# Fitting a nanobody to an HK97 gp10 family phage protein

The starting design is a 125-residue nanobody that lies across a helix of its target, a bacterial HK97 gp10 family phage protein. All structures and outcomes here are computed predictions of binding, not measurements.

Target: MKTRKTPDRISEIVAEMHSITEFAEGSISSSSNSYTVKDGTRRKAKPHWKFQSLGARGERKYTNVPESLVPSVRRLIANGRRYRKLEKEYARLVTEESLAALKKTTGEG

Starting nanobody: EVQLVESGGGLVQPGGSLRLSCAASGVTFSIELVGWFRQAPGKGREFVATHARSRYGDRTNYADSVKGRFTISRDNAGNSVYLQMNSLRAEDTAVYYCLFIEKDPDDPYDTDSYWGQGTQVTVSS

Numbering is sequential along each chain, not by an antibody scheme. The binder's Leu33, Phe37, Phe47 and Ile101 cover the target helix from Ser11 to Ser19. Of the three binding loops, CDR1 supplies Leu33, CDR2 meets the target's loop at Thr21 and Glu22, and CDR3 reaches its Arg4 and Arg82. Each variant is compared with the baseline, the best design so far.

## The helix face and its flanks

What does p.Leu33Gln/p.Arg55Gly/p.Ser113Asp do? Leu33 rests on the target's Ala15, His18 and Ser19, Arg55 forms a salt bridge with Glu22, and Ser113 shares a backbone hydrogen bond with Arg4. The variant is predicted to bind worse, and the model cannot place it reliably. Losing a hydrophobic side chain and a salt bridge could both matter, but the changes cannot be separated.

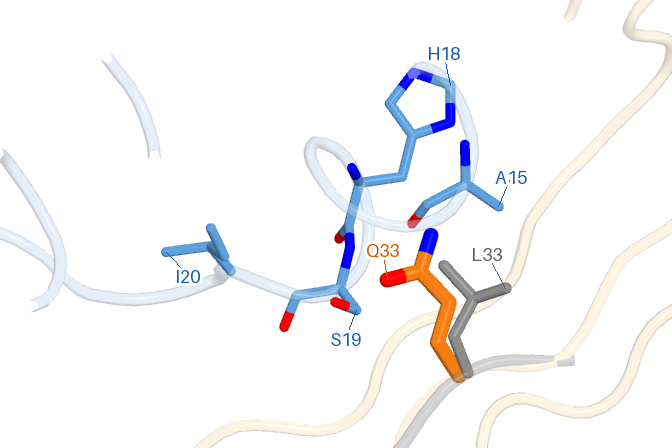
p.Leu33Gln, overlaid on the baseline's pose, by target Ala15, His18, Ser19 and Ile20, with the old side chain gray, the new one orange and target residues blue. These views use one predicted model apiece and draw its polar contacts as dashes; the discussion ignores those that don't recur across predictions.

How does p.Gly57Phe/p.Ser113Phe fare? Gly57 has no lasting contact, while Ser113 has its backbone bond to the target's Arg4. The predicted effect is strongly positive, and this becomes the baseline. Phe57 lies against Glu22 and Phe113 against Glu12 and Glu16, while the binder's Ser54 gains a hydrogen bond to Thr21. The rings probably cover the carbon stems of these glutamates, though neither can take sole credit.

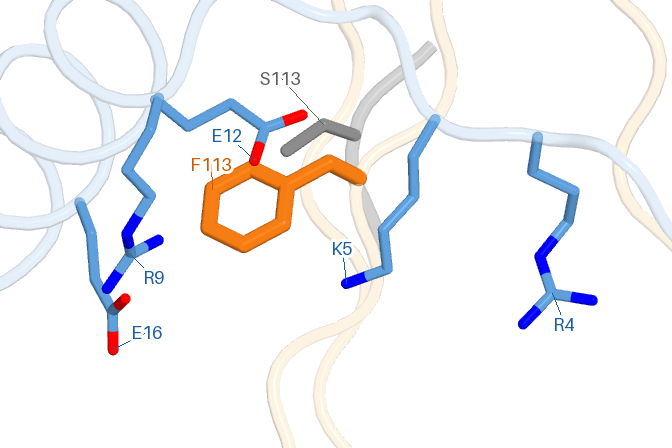
p.Ser113Phe among target Arg4, Lys5, Arg9, Glu12 and Glu16.

What follows from p.Tyr109Leu/p.Phe113Glu/p.Tyr114Asp? Tyr109 touches the target's Ala78 and Arg82, Phe113 covers Glu12 and Glu16, and Tyr114 leans on Arg4. By the model, this variant is far less likely to bind, and no dependable pose emerges. Three rings go at once, and Glu113 may be repelled by the target's glutamates.

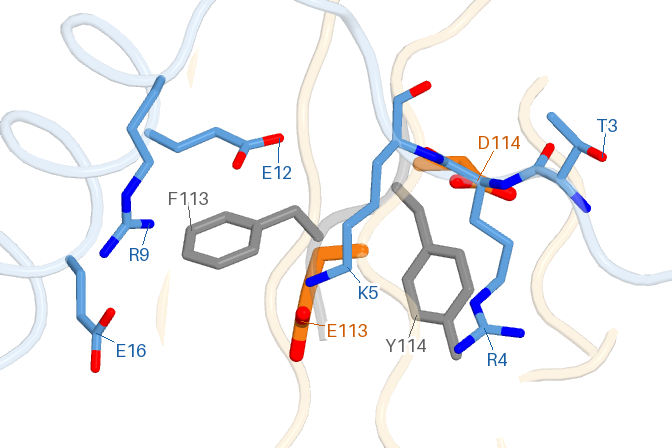
p.Phe113Glu/p.Tyr114Asp, overlaid on the baseline's pose, near target Arg4, Arg9, Glu12 and Glu16.

And p.Leu33His/p.Lys103Leu? Leu33 sits on the target's Ala15, His18 and Ser19, whereas Lys103 only grazes Glu16 and Ser19. Predicted binding is much worse, with no trustworthy placement. Histidine may be too polar for the helix face, and removing a positive charge near Glu16 could add to the cost.

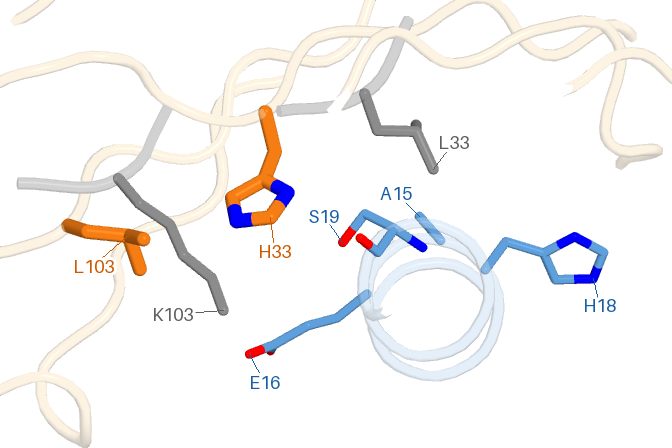
p.Leu33His/p.Lys103Leu beside target Ala15, Glu16, His18 and Ser19.

Where does p.Ala52Asp/p.Phe57Leu lead? Ala52 brushes the target's His18, Ser19 and Thr21, and Phe57 lies on Glu22. The predicted effect is strongly negative, and the pose is uncertain. Aspartate may bury a charge with no partner, while leucine lacks the ring's flat surface.

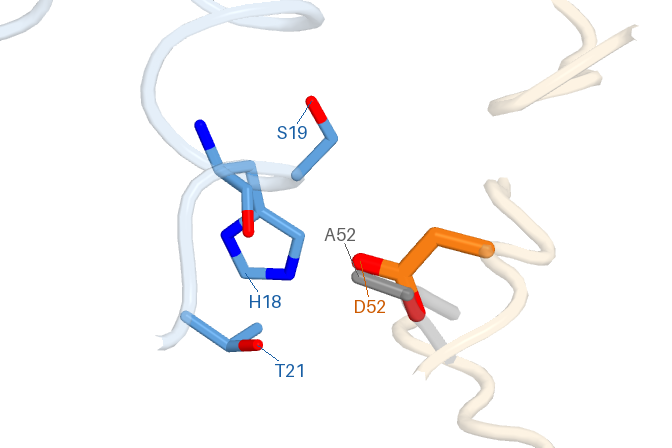
p.Ala52Asp beside target His18, Ser19 and Thr21.

## From Arg4 along the helix

What happens with p.Tyr114Arg alone? Tyr114 leans on the target's Arg4. Predicted binding is about the same, so the baseline stays. Arg114 makes no regular contact, which suggests that the tyrosine's contribution is dispensable.

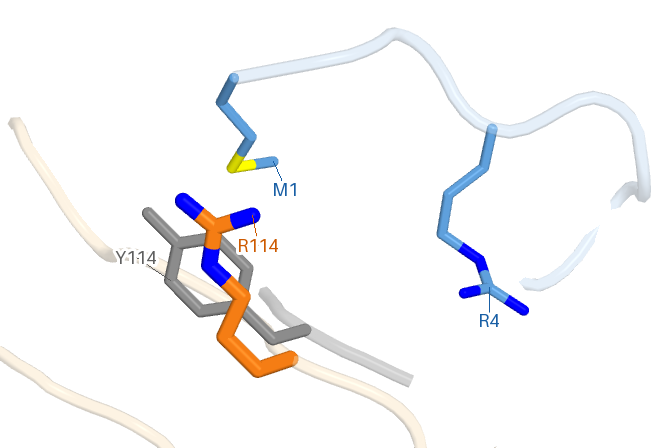
p.Tyr114Arg near target Met1 and Arg4.

How about p.Ala52Ser/p.Ser54Arg/p.Ile101Val? Ala52 skims the target's His18, Ser19 and Thr21, Ser54 hydrogen-bonds to Thr21, and Ile101 covers Ala15 and Glu16. The model makes this variant less likely to bind. Ser52 stays marginal, and Arg54 bonds to the backbone of Ser19 and rests on Thr21, but Val101 hardly reaches Ala15. Thinner packing at 101 or bulk at 54 may outweigh the new bond.

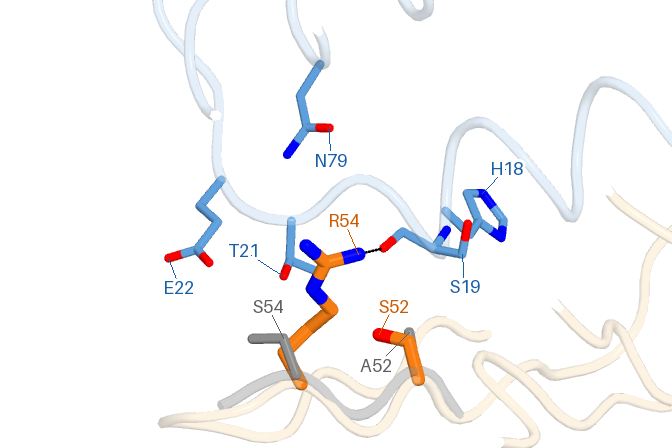
p.Ala52Ser/p.Ser54Arg by target His18, Ser19, Thr21, Glu22 and Asn79.

What does p.Leu33Phe bring? Leu33 contacts the target's Ala15, His18 and Ser19. The predicted effect is neutral, and leucine stays. Phe33 covers the same residues, and the binder's Thr50 now presses on His18. The site appears to accept a larger hydrophobic side chain without rewarding it.

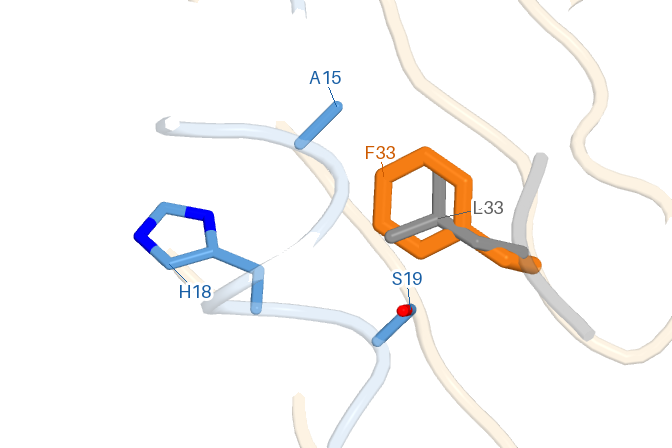
p.Leu33Phe against target Ala15, His18 and Ser19.

What comes of p.Glu32Tyr/p.Ile101Gln/p.Phe113Tyr? Glu32 grazes the target's Ser19, Ile101 sits on Ala15 and Glu16, and Phe113 on Glu12 and Glu16. This variant is about as likely to bind, by the model, and is set aside. Tyr32 has no stable contact, Gln101 hydrogen-bonds to Glu16 and Ser19, and Tyr113 bonds to Arg4, Glu12 and Glu16. However, the binder's Phe37 leaves Ala15, and its Arg45 and Thr111 lose bonds to Ser11 and Glu16, so gains and losses may cancel.

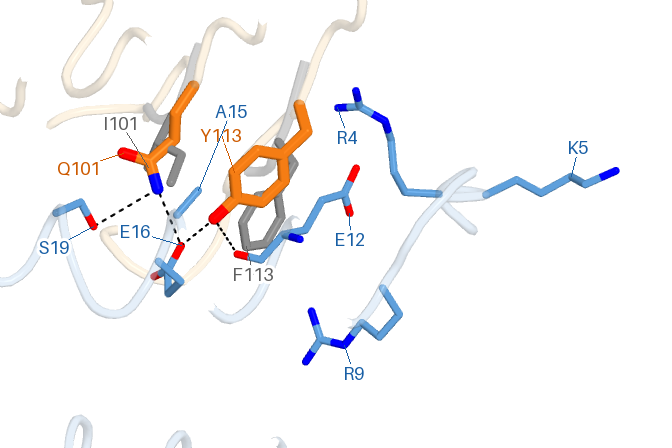
p.Ile101Gln/p.Phe113Tyr among target Arg4, Glu12, Ala15, Glu16 and Ser19.

## Around Glu16 and Glu22

How does the model treat p.Ser30Arg/p.Tyr56Leu/p.Thr111Val? Ser30 has no persistent contact, Tyr56 just reaches the target's Glu22, and Thr111 both touches and hydrogen-bonds to Glu16. The variant is predicted to bind better and becomes the baseline. Arg30 remains unengaged, Leu56 settles on Glu22 with a backbone hydrogen bond, and Val111 keeps the packing on Glu16 without the bond. A closer fit at Glu22 is a plausible cause, though no change is tested alone.

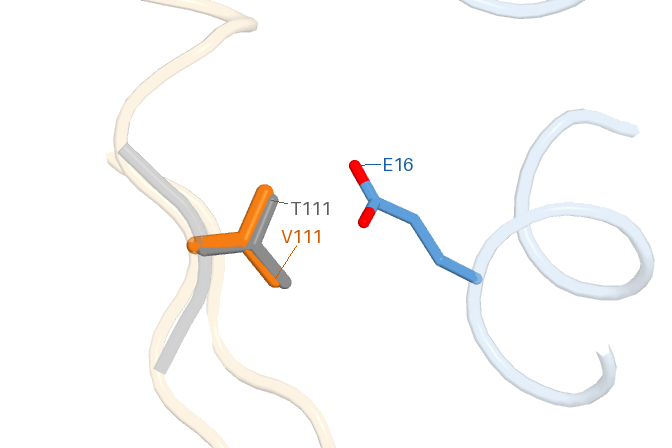
p.Thr111Val beside target Glu16.

What is the effect of p.Phe29Tyr/p.Phe113His? Phe29 makes no sustained contact, and Phe113 spans the target's Glu12 and Glu16. The predicted effect is negative. Tyr29 also stays clear, while His113 touches only Glu12. The smaller, more polar ring probably covers the helix less well, though an indirect effect from position 29 is possible.

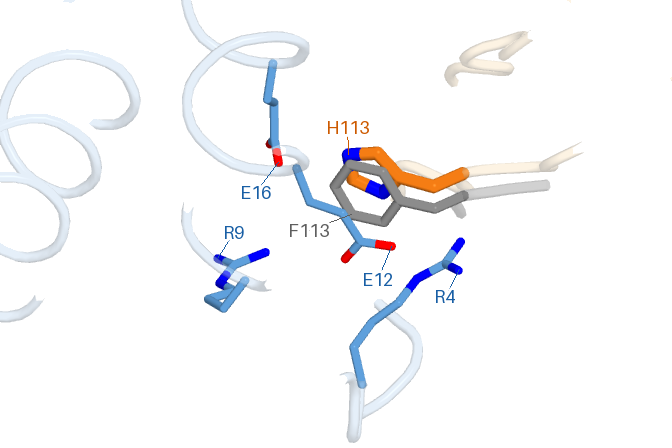
p.Phe113His near target Arg4, Arg9, Glu12 and Glu16.

And p.Ser54Tyr/p.Arg55His/p.Phe57Tyr? Ser54 hydrogen-bonds to the target's Thr21 and Glu22, Arg55 lies near the like-charged Arg75, and Phe57 rests on Thr21 and Glu22. The variant is predicted to bind far worse and has no well-defined pose. Tyrosine at 54 may crowd the loop, but either of the other changes could contribute.

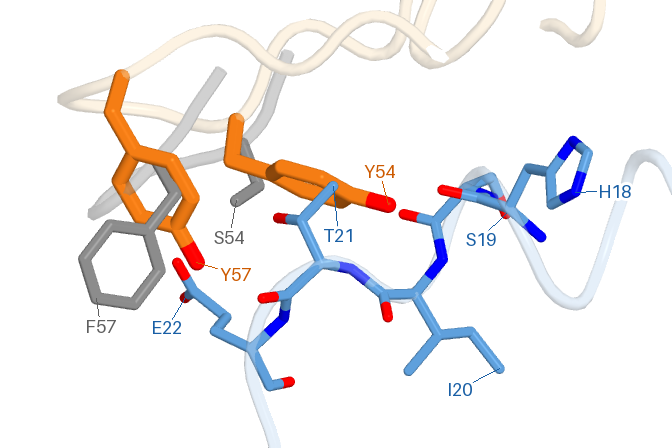
p.Ser54Tyr/p.Phe57Tyr, overlaid on the baseline's pose, along target His18 to Glu22.

What does p.Ser54Gly do by itself? Ser54 bonds to the target's Thr21 and Glu22 and also presses against the latter. By the model, the variant is more likely to bind, and it becomes the baseline. Gly54 makes only faint contact, but its neighbors shift. Arg55 gains a backbone bond to Glu22 and rests on Arg75, while Phe57 trades packing on Thr21 for a backbone bond to it. Glycine's small size and flexibility probably let CDR2 seat its main chain more closely.

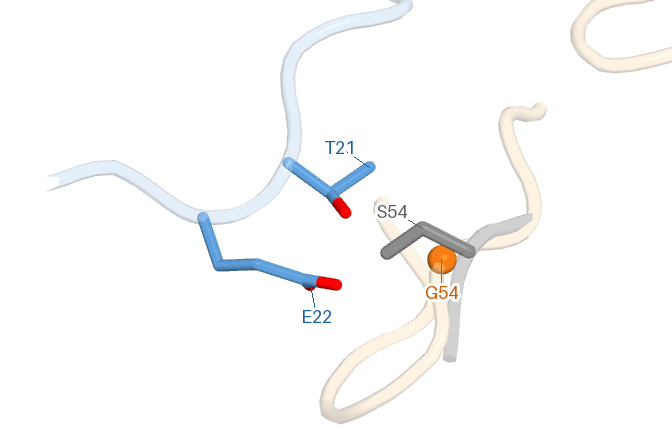
p.Ser54Gly beside target Thr21 and Glu22.

## Arg82, Arg75 and the helix face

What results from p.Tyr109Arg/p.Tyr114Phe? Tyr109 lies on the target's Arg82, and Tyr114 by now has no consistent contact. The prediction hardly moves, and the baseline is kept. Neither new residue holds on to the target, so the Arg82 contact seems to matter little.

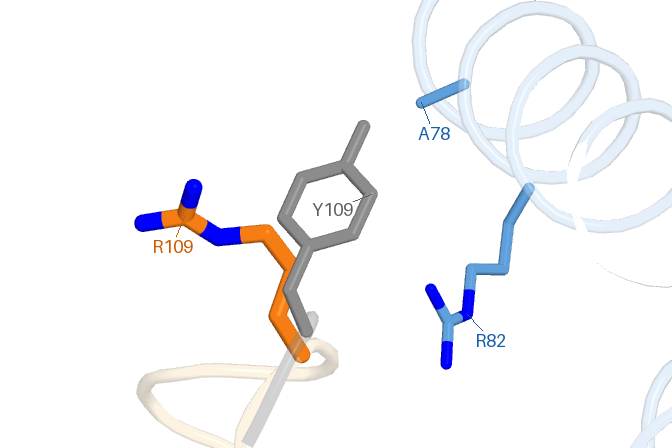
p.Tyr109Arg near target Ala78 and Arg82.

How does p.Thr50Tyr/p.Arg55Trp turn out? Thr50 hydrogen-bonds to the target's His18, while Arg55 bonds through its backbone to Glu22 and rests on Arg75. The predicted effect is strongly negative. Tyr50 keeps the bond and adds packing on His18, and Trp55 spreads over Glu22, Ser72, Arg75 and Leu76. Yet the binder's Leu33 loses Ala15, and its Phe47 loses Val14 and His18. The added bulk may lever the nanobody away from the central helix.

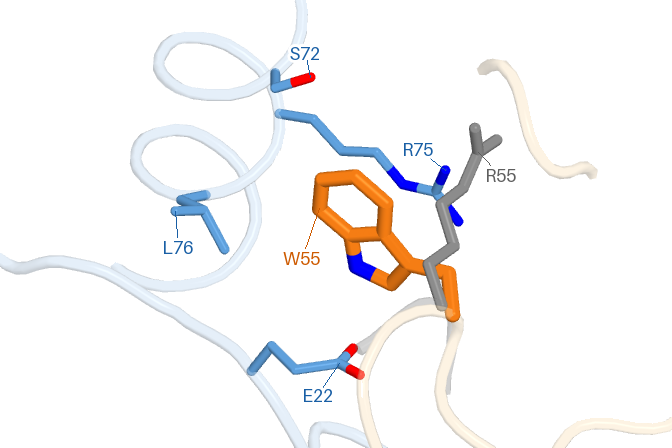
p.Arg55Trp among target Glu22, Ser72, Arg75 and Leu76.

What about p.Arg55Leu alone? Arg55 has its backbone bond to the target's Glu22 and lies against Arg75, despite their matching charges. The variant is predicted to bind worse. Leu55 keeps the bond but no longer reaches Arg75. Arginine's reach, and perhaps its charge near Glu22, seems to outweigh any repulsion.

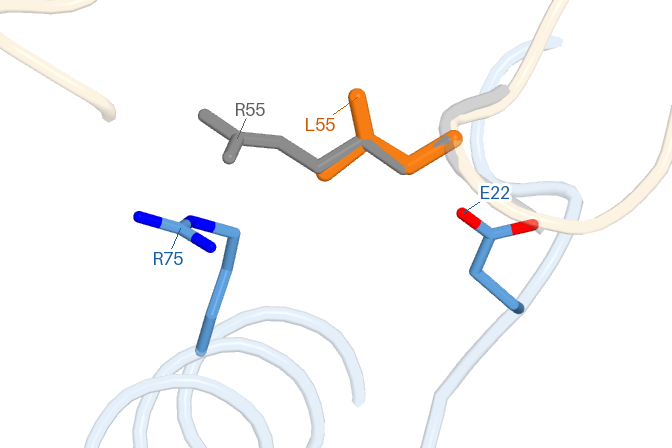
p.Arg55Leu near target Glu22 and Arg75.

What happens with p.Leu33His on its own? Leu33 still covers the target's Ala15, His18 and Ser19. The model rates the variant less likely to bind. His33 retains only Ser19, and new packing by the binder's Thr50 on His18 and Pro108 on Ala78 and Arg82 does not compensate. Since phenylalanine is tolerated here, polarity is a likelier problem than size.

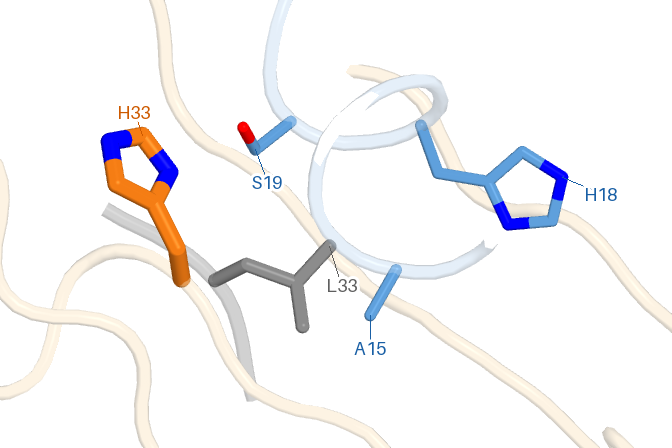
p.Leu33His beside target Ala15, His18 and Ser19.

## The whole interface

The best design overall carries p.Ser30Arg/p.Ser54Gly/p.Tyr56Leu/p.Gly57Phe/p.Thr111Val/p.Ser113Phe. It is predicted to bind far better than the start, with moderate confidence in the modelled interface.

Final nanobody: EVQLVESGGGLVQPGGSLRLSCAASGVTFRIELVGWFRQAPGKGREFVATHARGRLFDRTNYADSVKGRFTISRDNAGNSVYLQMNSLRAEDTAVYYCLFIEKDPDDPYDVDFYWGQGTQVTVSS

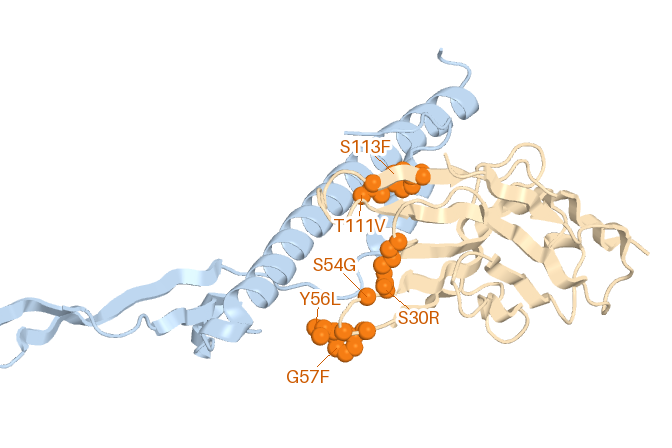
The final complex, with the target pale blue, the binder pale orange and side chains that differ from the start as orange spheres.

On the target's central helix, the predictions favor hydrophobic cover. That means leucine or phenylalanine at binder position 33, over Ala15, His18 and Ser19, and a large ring such as Phe113 over Glu12 and Glu16, with Ile101 and Val111 alongside. The framework's Phe37, Phe47 and Trp115 also line this helix, though they are never varied.

At the target's Thr21 and Glu22, the predictions favor a close-fitting CDR2 that bonds through its backbone: glycine at 54, arginine at 55, and the packing of Leu56 and Phe57. Binder positions 109 and 114 look more permissive.

They disfavor histidine at 33 and leucine at 55. On the weaker evidence of combined changes, they also disfavor glutamine at 33, acidic residues at 52 or 113, and bulk at 50 or 54. Extra contacts at the rim are not expected to help if they cost the binder its packing on the helix.